# Reshaping a nanobody against ribosomal protein S10

The target, ribosomal protein S10 from Hamiltosporidium: MRVPTDNKIIIKNHLLKKGCLVVEDNIRAIHPELNIPNFHVMQMMRSFVSKGYVSKVFVWRHGYYFLKVEGAAELKKEMAYEEQDVPVPHGGEKQEQIRARGQ

The starting nanobody: QVQLVESGGGLVQAGDSLTLSCAASGREVSRADLGWFRQHPGKEREFVASIHSSNGIQYYADSVKGRFTISRDDVKNMVYLQMNSLKPEDTAVYYCAALLITSYGDVVTVKEYWGQGTQVTVSS

Computed backbone of the complex, before any changes:
Amino acid sequence: MRVPTDNKIIIKNHLLKKGCLVVEDNIRAIHPELNIPNFHVMQMMRSFVSKGYVSKVFVWRHGYYFLKVEGAAELKKEMAYEEQDVPVPHGGEKQEQIRARGQ
Amino acid sequence: QVQLVESGGGLVQAGDSLTLSCAASGREVSRADLGWFRQHPGKEREFVASIHSSNGIQYYADSVKGRFTISRDDVKNMVYLQMNSLKPEDTAVYYCAALLITSYGDVVTVKEYWGQGTQVTVSS
């Protein structure tokens, strides 16, 4: 199941702002701070662990995910790209390819 | 460095209420997640409840949801477990616990601190 783009943005912003994300090991719950399904949070965190963006510690029935230096750099790039969907009124710009919100 | 001292355990009847208290001390207490665990005879310690240091969000084991409430008082450095509608199955040694997880660079350090435990016995 795909994580909705708005939820991806919420999760990435939380990590960039706080440096850490904590989620209960309960896929059916709603994340009490983010107000999005834990399923989406846990899916994204699994992906970020695989990419080397975060470190995971599992303790007290929670996953604690800490943003690594490389992950912070990569998420900043991703968030900057996702913010580039504002149209440019003049047609002479050198736009390569604007990738809309992580489809 | 966190030190934890529990109090308030005892013998009660099924259906009764009981409040456990934990005095937390040490320079890092304000950064710690605080929680309660319990250990039934012959079993591993199991999670009961926790409260996050950063946002005050509370988490509960399914077996105690709706009956138990964790709270913290950062002025007095106390953590509490209000236990309502107690059942014989709640009989255990209850432990106050603190969790410090730090990230320095890409290195994550986990430290757990435990109290001595307080016995709660619920008779039918």

The site lay mainly on the target's strands and loops. Target Trp60 met the nanobody's framework, CDR2 and CDR3. Target Val57, Val59, Tyr64 and Phe66 offered CDR3 a hydrophobic surface, while target Glu24, Pro32 and His62 faced CDR2.

Residues are numbered sequentially along each chain, not by an antibody scheme, and every swap is in the nanobody. Each mutant was built on the working design, the best so far, and compared with it. All structures and effects on binding were computed predictions, not measurements.

## Mutant 1

Asp33Tyr in CDR1 replaced a hydrogen-bond partner of target Tyr64. Tyr59Thr in CDR2 shortened a residue lying against target Glu24, Pro32 and His62, and Ser103Arg in CDR3 enlarged one touching target Phe66. Predicted binding suffered.

Tyr33 rested against target Trp60 and Tyr64 without the hydrogen bond. Thr59 bonded to target His62 but left Pro32, while Arg103 reached the target backbone at Gly19 and Leu67. The new bonds apparently did not repay the losses.

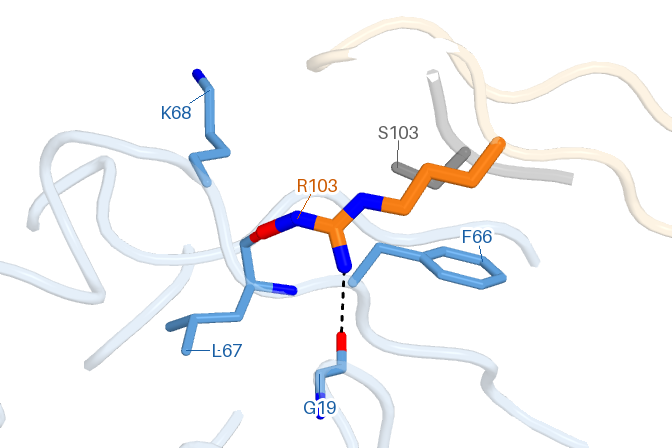
Ser103Arg near target Gly19, Phe66 and Leu67, with the old side chain gray, the new one orange and target residues blue. Here and below, any dashes link polar atoms that lie close in one sampled model; the discussion ignores those that don't recur across predictions.

## Mutant 2

His52Phe changed a CDR2 residue that grazed target Val22 and Tyr64. Asp106Phe removed a side chain that touched target Lys68 and bonded to the Val69 backbone, and Val110Phe enlarged a neighbor of target Val57. The swaps weakened modelled binding.

Phe52 settled against target Val22, His62 and Tyr64, and Phe110 added target Val59. Phe106 touched only target Val69, and Ser103 lost its contact. Extra hydrophobic surface may have been a poor exchange for the polar bond.

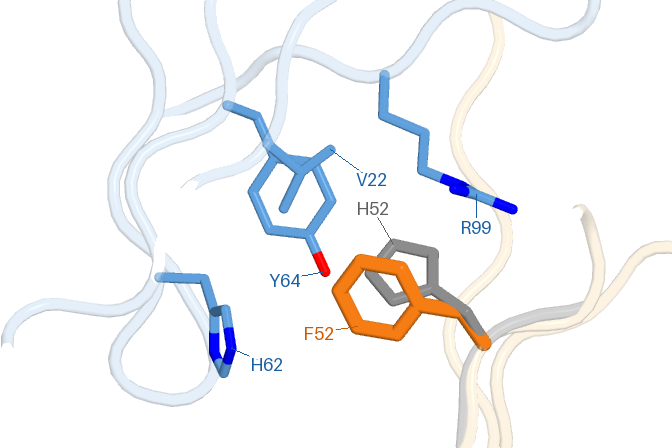
His52Phe near target Val22, His62 and Tyr64, with the old binder laid onto the new pose.

## Mutant 3

Asp33Asn and Asp106Asn neutralized the residues bonded to target Tyr64 and the Val69 backbone. His52Ser shortened a marginal contact, and Gln58Ser changed a residue with no steady partner. The expectation from the model was stronger binding, and this became the working design.

Both asparagines kept the existing bonds, and Asn106 added one to target Glu70. Neither serine made steady contact. An amide can donate a hydrogen bond to a carboxylate that would repel aspartate, which may explain part of the shared gain.

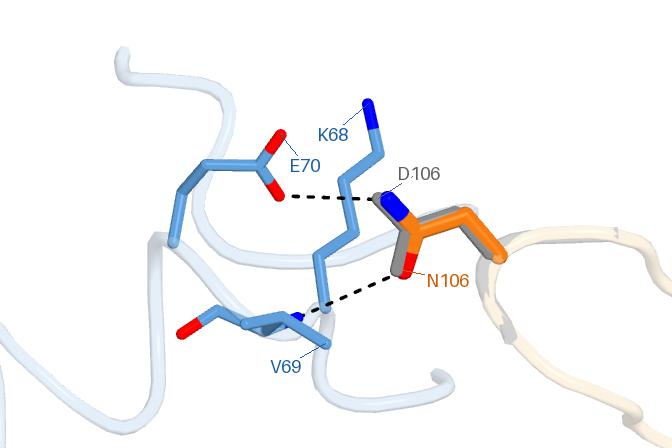
Asp106Asn beside target Lys68, Val69 and Glu70.

## Mutant 4

Asn33Val replaced the partner of target Tyr64, Tyr59Thr again shortened the residue near target Pro32, and Leu99Ile reshaped a CDR3 contact with target Val59, Trp60 and Tyr64. Relative to the working design, the predicted association weakened.

Val33 touched target Trp60 and Tyr64, but its side chain could not hydrogen-bond. Thr59 behaved as before, Ile99 left target Tyr64, and Glu112 lost its bond to target Trp60. The missing polar links were a plausible cost.

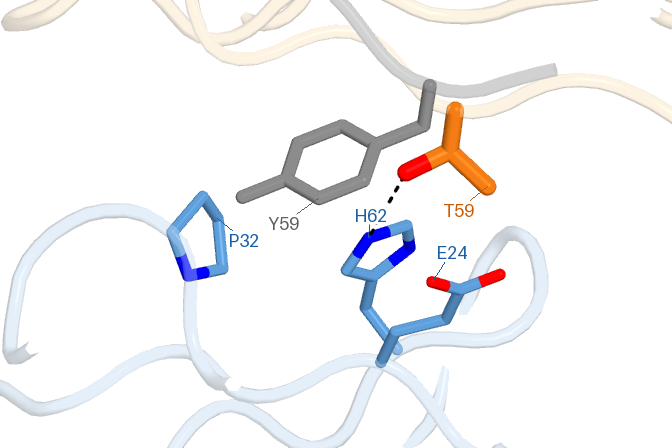
Tyr59Thr beside target Glu24, Pro32 and His62.

## Mutant 5

Ser50Ala removed a CDR2 hydroxyl beside target Trp60, and Tyr59Phe removed another near target Glu24, Pro32 and His62. Asn106Leu replaced the amide bonded to target Val69 and Glu70. Computed binding suffered badly.

The mutant could not be placed reliably, so its contacts were unknown. Every swap removed hydrogen-bonding capacity, but none could be blamed alone.

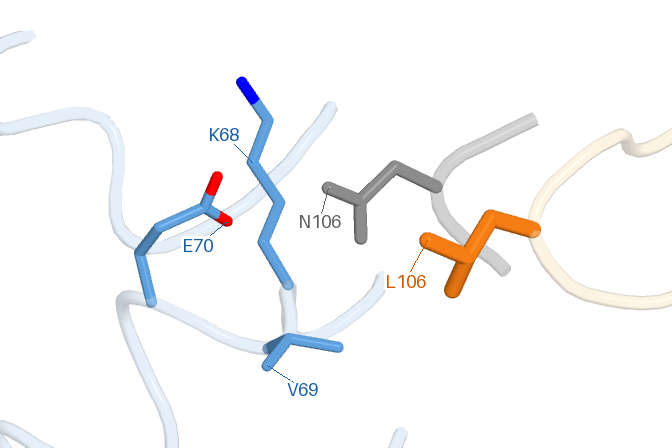
Asn106Leu near target Lys68, Val69 and Glu70, laid onto the earlier design's pose.

## Mutant 6

Asn55Lys and Glu112Thr replaced the hydrogen-bond partners of target Glu33 and Trp60, respectively. Leu99Met altered the contact with target Val59, Trp60 and Tyr64. Together they greatly weakened predicted binding.

Again no trustworthy arrangement emerged. Threonine was probably too short to reach the tryptophan as glutamate had, though the cause remained uncertain.

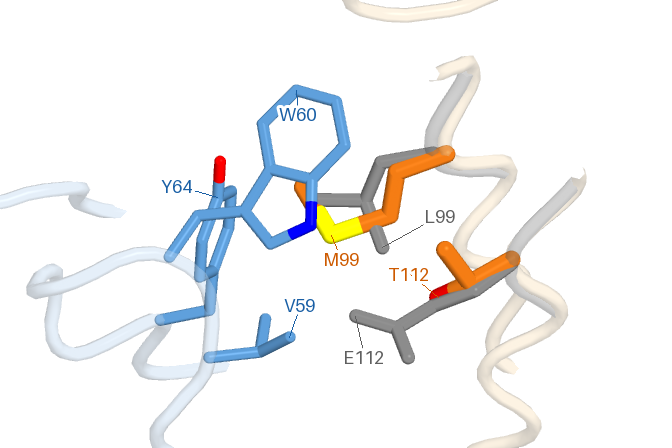
Leu99Met and Glu112Thr near target Val59, Trp60 and Tyr64, laid onto the earlier design's pose.

## Mutant 7

Ser54Ile and Val107Glu changed residues without steady target contacts. Leu99Ala trimmed the side chain touching target Val59, Trp60 and Tyr64. The model suggested stronger binding, and all these swaps entered the working design.

Ile54 covered target Cys20, Val22 and Tyr64, while Glu107 stayed free. Ala99 retained only target Trp60, but Ile101 now reached target Val57 and Val59, and Ser52 bonded to target Tyr64. Tyr59 lost target Glu24, and Asn106 its bond to target Val69. A new hydrophobic patch and room for CDR3 to settle may both have helped.

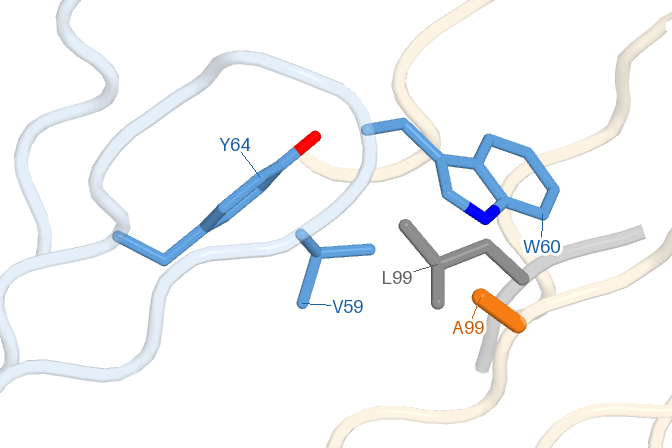
Leu99Ala beside target Val59, Trp60 and Tyr64.

## Mutant 8

Tyr59Phe altered a contact with target His62. Val108Gly removed a side chain lying on target Val57 and Phe66, and Glu112Asp shortened the partner of target Trp60. Against the working design, the modelled association was weaker.

Phe59 added target Glu24, but Gly108 and Asp112 only brushed target Val57 and Trp60, respectively. CDR3 rearranged, bonding to target Ser55 through the backbone of residues 104 and 105 instead of 106. The shortened side chains probably supported the loop less well.

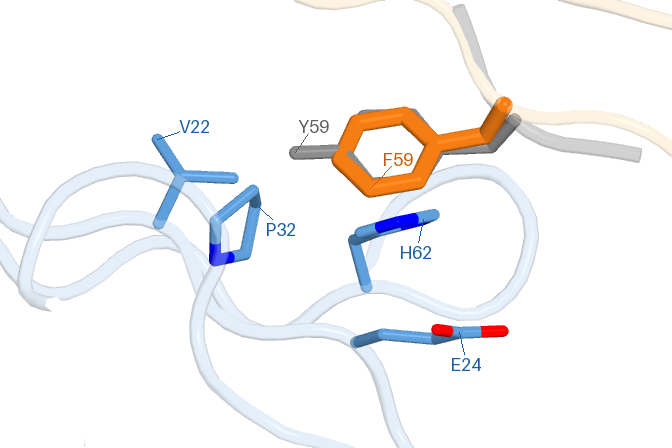
Tyr59Phe among target Val22, Glu24, Pro32 and His62.

## Mutant 9

Asn33Leu and Asn55Asp replaced amides bonded to target Tyr64 and Glu33, respectively. Ala99Arg put a long, charged side chain where alanine had touched target Trp60. Predicted binding suffered severely.

No dependable pose was found. Chemistry suggested several liabilities: a lost hydrogen bond, an acid facing an acid, and crowding beside the tryptophan.

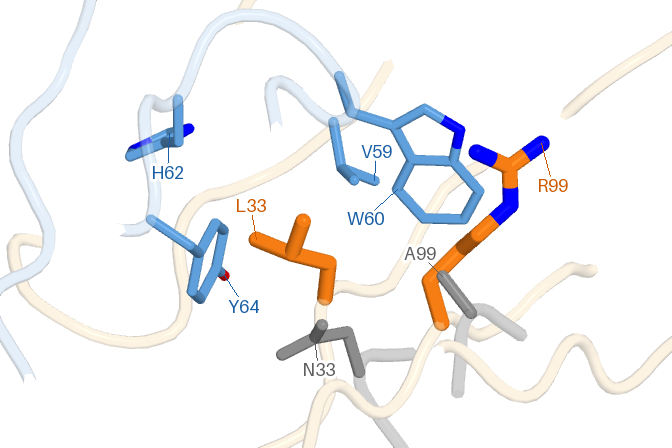
Asn33Leu and Ala99Arg near target Val59, Trp60, His62 and Tyr64.

## Mutant 10

Tyr59Met exchanged the ring touching target His62 for a flexible chain, and Lys111Arg changed a residue with no steady contact. The pair weakened computed binding.

Met59 reached target Glu24, Arg61 and His62, and Arg111 stayed free. Elsewhere, Ile54 left target Cys20 and Asn55 lost its bond to target Glu33. These mixed changes did not clearly explain the result.

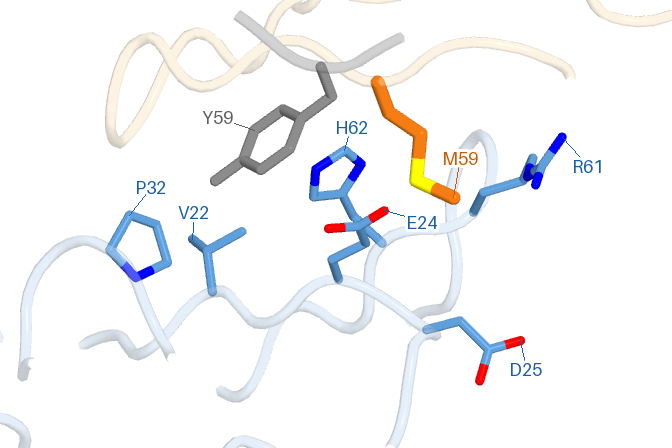
Tyr59Met near target Glu24, Arg61 and His62.

## Mutant 11

Asn33Phe replaced the partner of target Tyr64, and Tyr59Thr and Ser103Phe altered contacts with target His62 and Phe66, respectively. Asn106Glu put an acid in place of the amide bonded to target Glu70. The forecast was for weaker binding.

Phe33 touched target Val59, Trp60 and Tyr64, Thr59 and Phe103 kept their partners, and Glu107 formed a salt bridge with target Lys68. However, Glu106 bonded to the target's Val69 backbone instead of Glu70, neither residue 33 nor Ser52 bonded to target Tyr64, and Ile54 left target Cys20 and Val22. Those losses seemingly outweighed the gains.

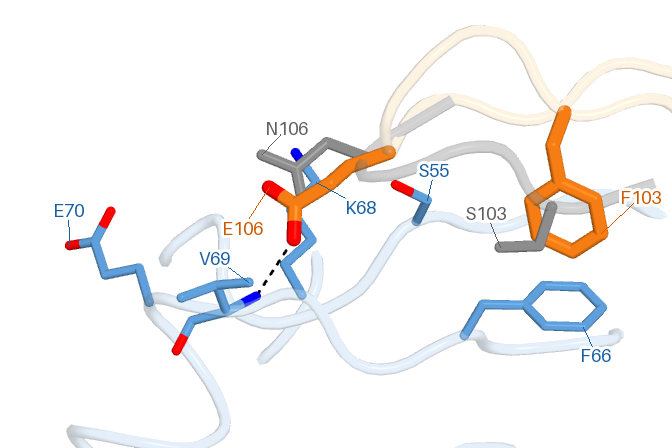
Asn106Glu and Ser103Phe near target Ser55, Phe66, Lys68, Val69 and Glu70.

## Mutant 12

Leu34Arg and Ser50Ala changed residues that, respectively, grazed and rested against target Trp60. Ile101Arg replaced the side chain spanning target Val57, Val59, Tyr64 and Phe66. Compared with the working design, the predicted association was much weaker.

Arg34 and Ala50 kept similar contacts, but Arg101 retained only target Phe66, which Ser103 now lost. A charged side chain probably suited this hydrophobic surface poorly.

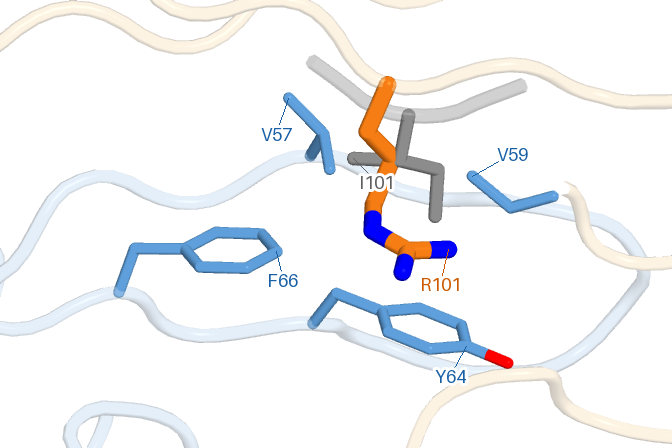
Ile101Arg over target Val57, Val59, Tyr64 and Phe66.

## Mutant 13

Ser50Lys lengthened a neighbor of target Trp60, Ile54Tyr enlarged the contact with target Cys20, Val22 and Tyr64, and Tyr59His altered the ring beside target His62. Modelled binding fell sharply.

New hydrogen bonds joined Lys50 to target His62 and Tyr64, Tyr54 to target His14 and the Cys20 backbone, and His59 to target His62. Yet residues 52 and 54 lost their hold on target Tyr64, and Ile101 left target Val57. Burying lysine may have cost more than these bonds returned.

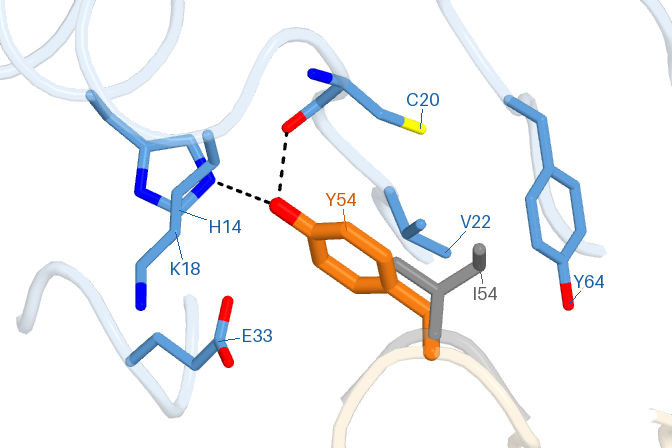
Ile54Tyr near target His14, Cys20, Val22 and Tyr64.

## Mutant 14

Asn33Val replaced the partner of target Tyr64, and Gly35Met added bulk where glycine skimmed target Trp60. Ile101Pro and Ser103Asn changed residues touching target Phe66, the former also spanning Val57, Val59 and Tyr64. The combination greatly weakened predicted binding.

The model offered no credible placement. Proline may have distorted CDR3, and methionine may have crowded the tryptophan.

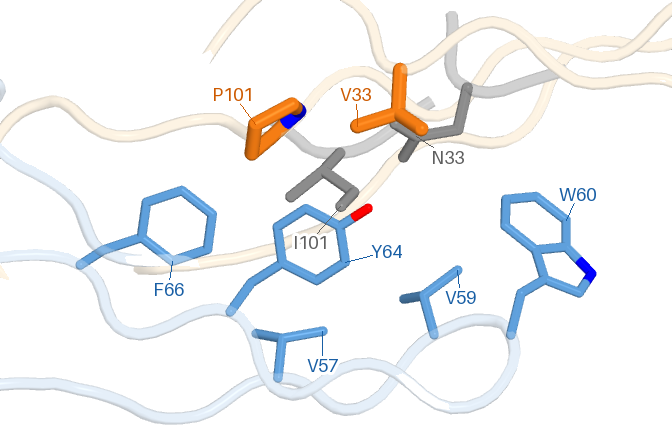
Ile101Pro and Asn33Val near target Val57, Val59, Trp60, Tyr64 and Phe66.

## Mutant 15

Tyr59Phe altered the contact with target His62, and Ala98Thr a glancing one with target Trp60. Ile101Leu and Val108Met replaced residues that both touched target Val57 and Phe66. The calculation pointed to much weaker binding.

Phe59 and Thr98 changed little. Leu101 lost target Val57 and Val59, and Met108 also left Val57. Since both replacements were hydrophobic, the shape of the original beta-branched side chains probably mattered.

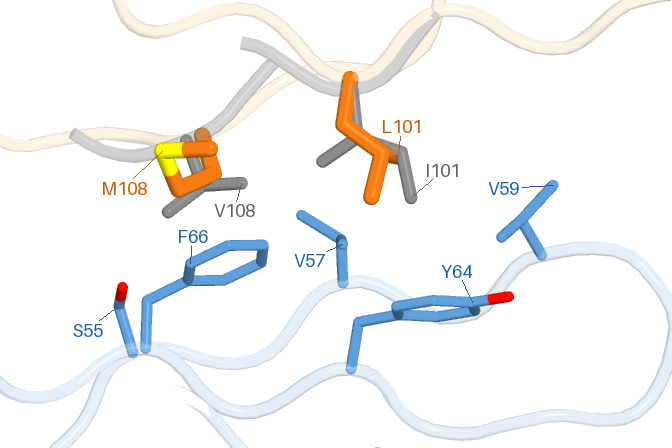
Ile101Leu and Val108Met near target Val57, Val59, Tyr64 and Phe66.

## Mutant 16

Ser30Arg changed a CDR1 residue with no steady contact, and Tyr59Met again replaced the ring beside target His62. Relative to the working design, the predicted association strengthened, and both swaps were carried forward.

Met59 reached target Glu24, Arg61 and His62, while Arg30 stayed free. Ser50 gained a bond to the target's Trp60 backbone, Ser52 met target His62, and Asn55 shifted from target Glu33 toward Val22. CDR2 may have seated better, but Met59 had made the same contacts in mutant 10, so methionine alone did not explain the gain.

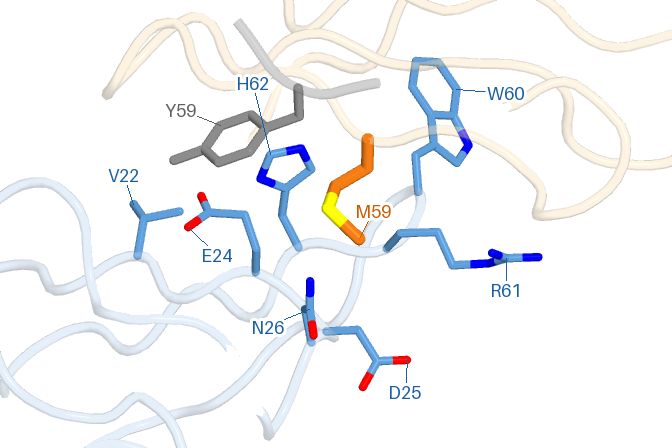
Tyr59Met near target Glu24, Trp60, Arg61 and His62.

## Mutant 17

Asn33Ser shortened the partner of target Tyr64, while Ser50Asp and Glu112Gln changed residues against target Trp60. Ile57Pro replaced a residue that touched target Glu24, Pro32 and His62 and bonded to His62 through its backbone. Computed binding suffered heavily.

No reliable pose remained. Proline lacks a backbone NH and may have broken that bond, while aspartate may have placed an unwelcome charge beside the tryptophan.

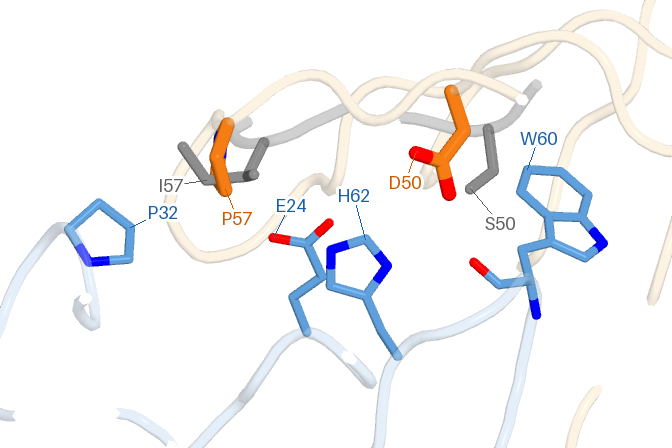
Ile57Pro and Ser50Asp near target Glu24, Pro32, Trp60 and His62.

## Mutant 18

Val29Phe and Lys111Arg changed residues without steady contacts, and Ser103Ala removed a hydroxyl beside target Phe66. The swaps had essentially no effect on predicted binding and were not kept.

Ala103 still touched target Phe66, and the other two stayed free, suggesting that this hydroxyl was dispensable.

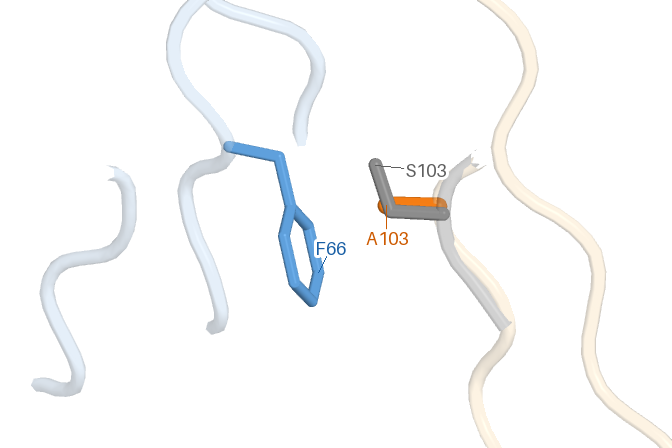
Ser103Ala beside target Phe66.

## Mutant 19

Ser50Gly and Ser52Leu replaced serines bonded to the target's Trp60 backbone and Tyr64, respectively. Ala97Ile enlarged another neighbor of target Trp60. Binding was expected to be far weaker.

Both hydrogen bonds vanished. Gly50 scarcely reached target Trp60, although Ile97 still touched it, and Leu52 kept only target His62. Asn55 and Ile57 lost target Glu24, suggesting that the small polar residues had helped to position CDR2.

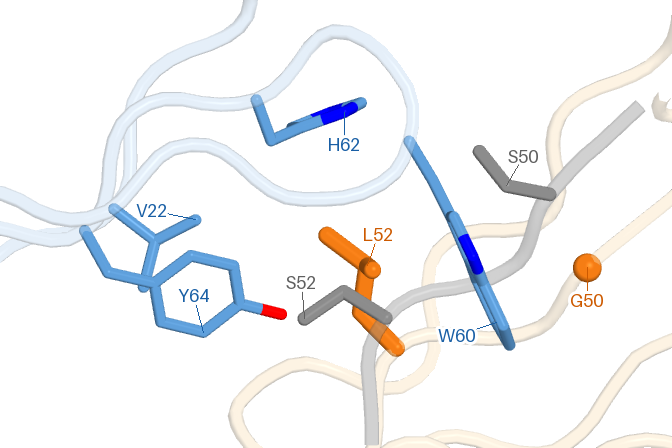
Ser52Leu and Ser50Gly near target Val22, Trp60, His62 and Tyr64.

## The final design

Mutant 16 was the best overall, with far better predicted binding than the start, although confidence in its interface was only moderate. It carried Ser30Arg, Asp33Asn, His52Ser, Ser54Ile, Gln58Ser, Tyr59Met, Leu99Ala, Asp106Asn and Val107Glu.

Its sequence: QVQLVESGGGLVQAGDSLTLSCAASGREVRRANLGWFRQHPGKEREFVASISSINGISMYADSVKGRFTISRDDVKNMVYLQMNSLKPEDTAVYYCAAALITSYGNEVTVKEYWGQGTQVTVSS

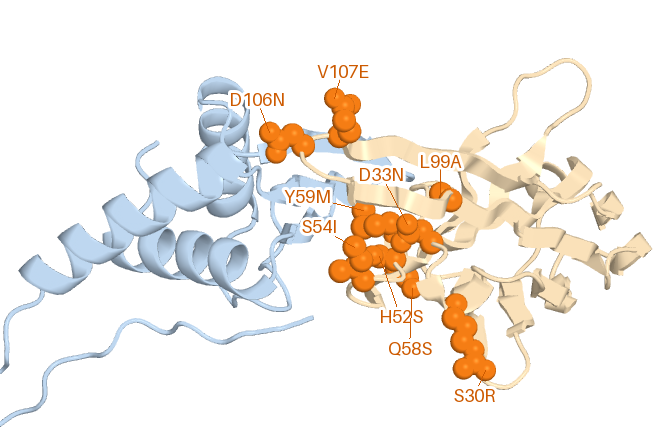
The final complex, with the target pale blue, the nanobody pale orange and side chains that differ from the start as orange spheres.

## What this target wants

Because swaps always came in groups, each preference is an inference. Around target Trp60, the predictions favored a pocket of the nanobody's Phe37, Phe47 and Glu112 with small residues at 50, 97 and 99. Every mutant that replaced Ser50 fared far worse, as did every one that replaced Ile101. That isoleucine, with Val108 and Val110, supplied beta-branched cover for the target's hydrophobic surface at Val57, Val59 and Phe66.

At target Tyr64, the predictions favored hydrogen bonds from Asn33 and Ser52, with hydrophobic Ile54 alongside. Near target Glu70 they favored the neutral amide of Asn106. Ile57 and, less certainly, Met59 suited target Glu24 and His62.

The predictions argued against bulk or new charge in the tryptophan pocket, proline at 57 or 101, and trading hydrogen-bonding residues for hydrophobic ones. Added contacts seldom helped when established ones were lost.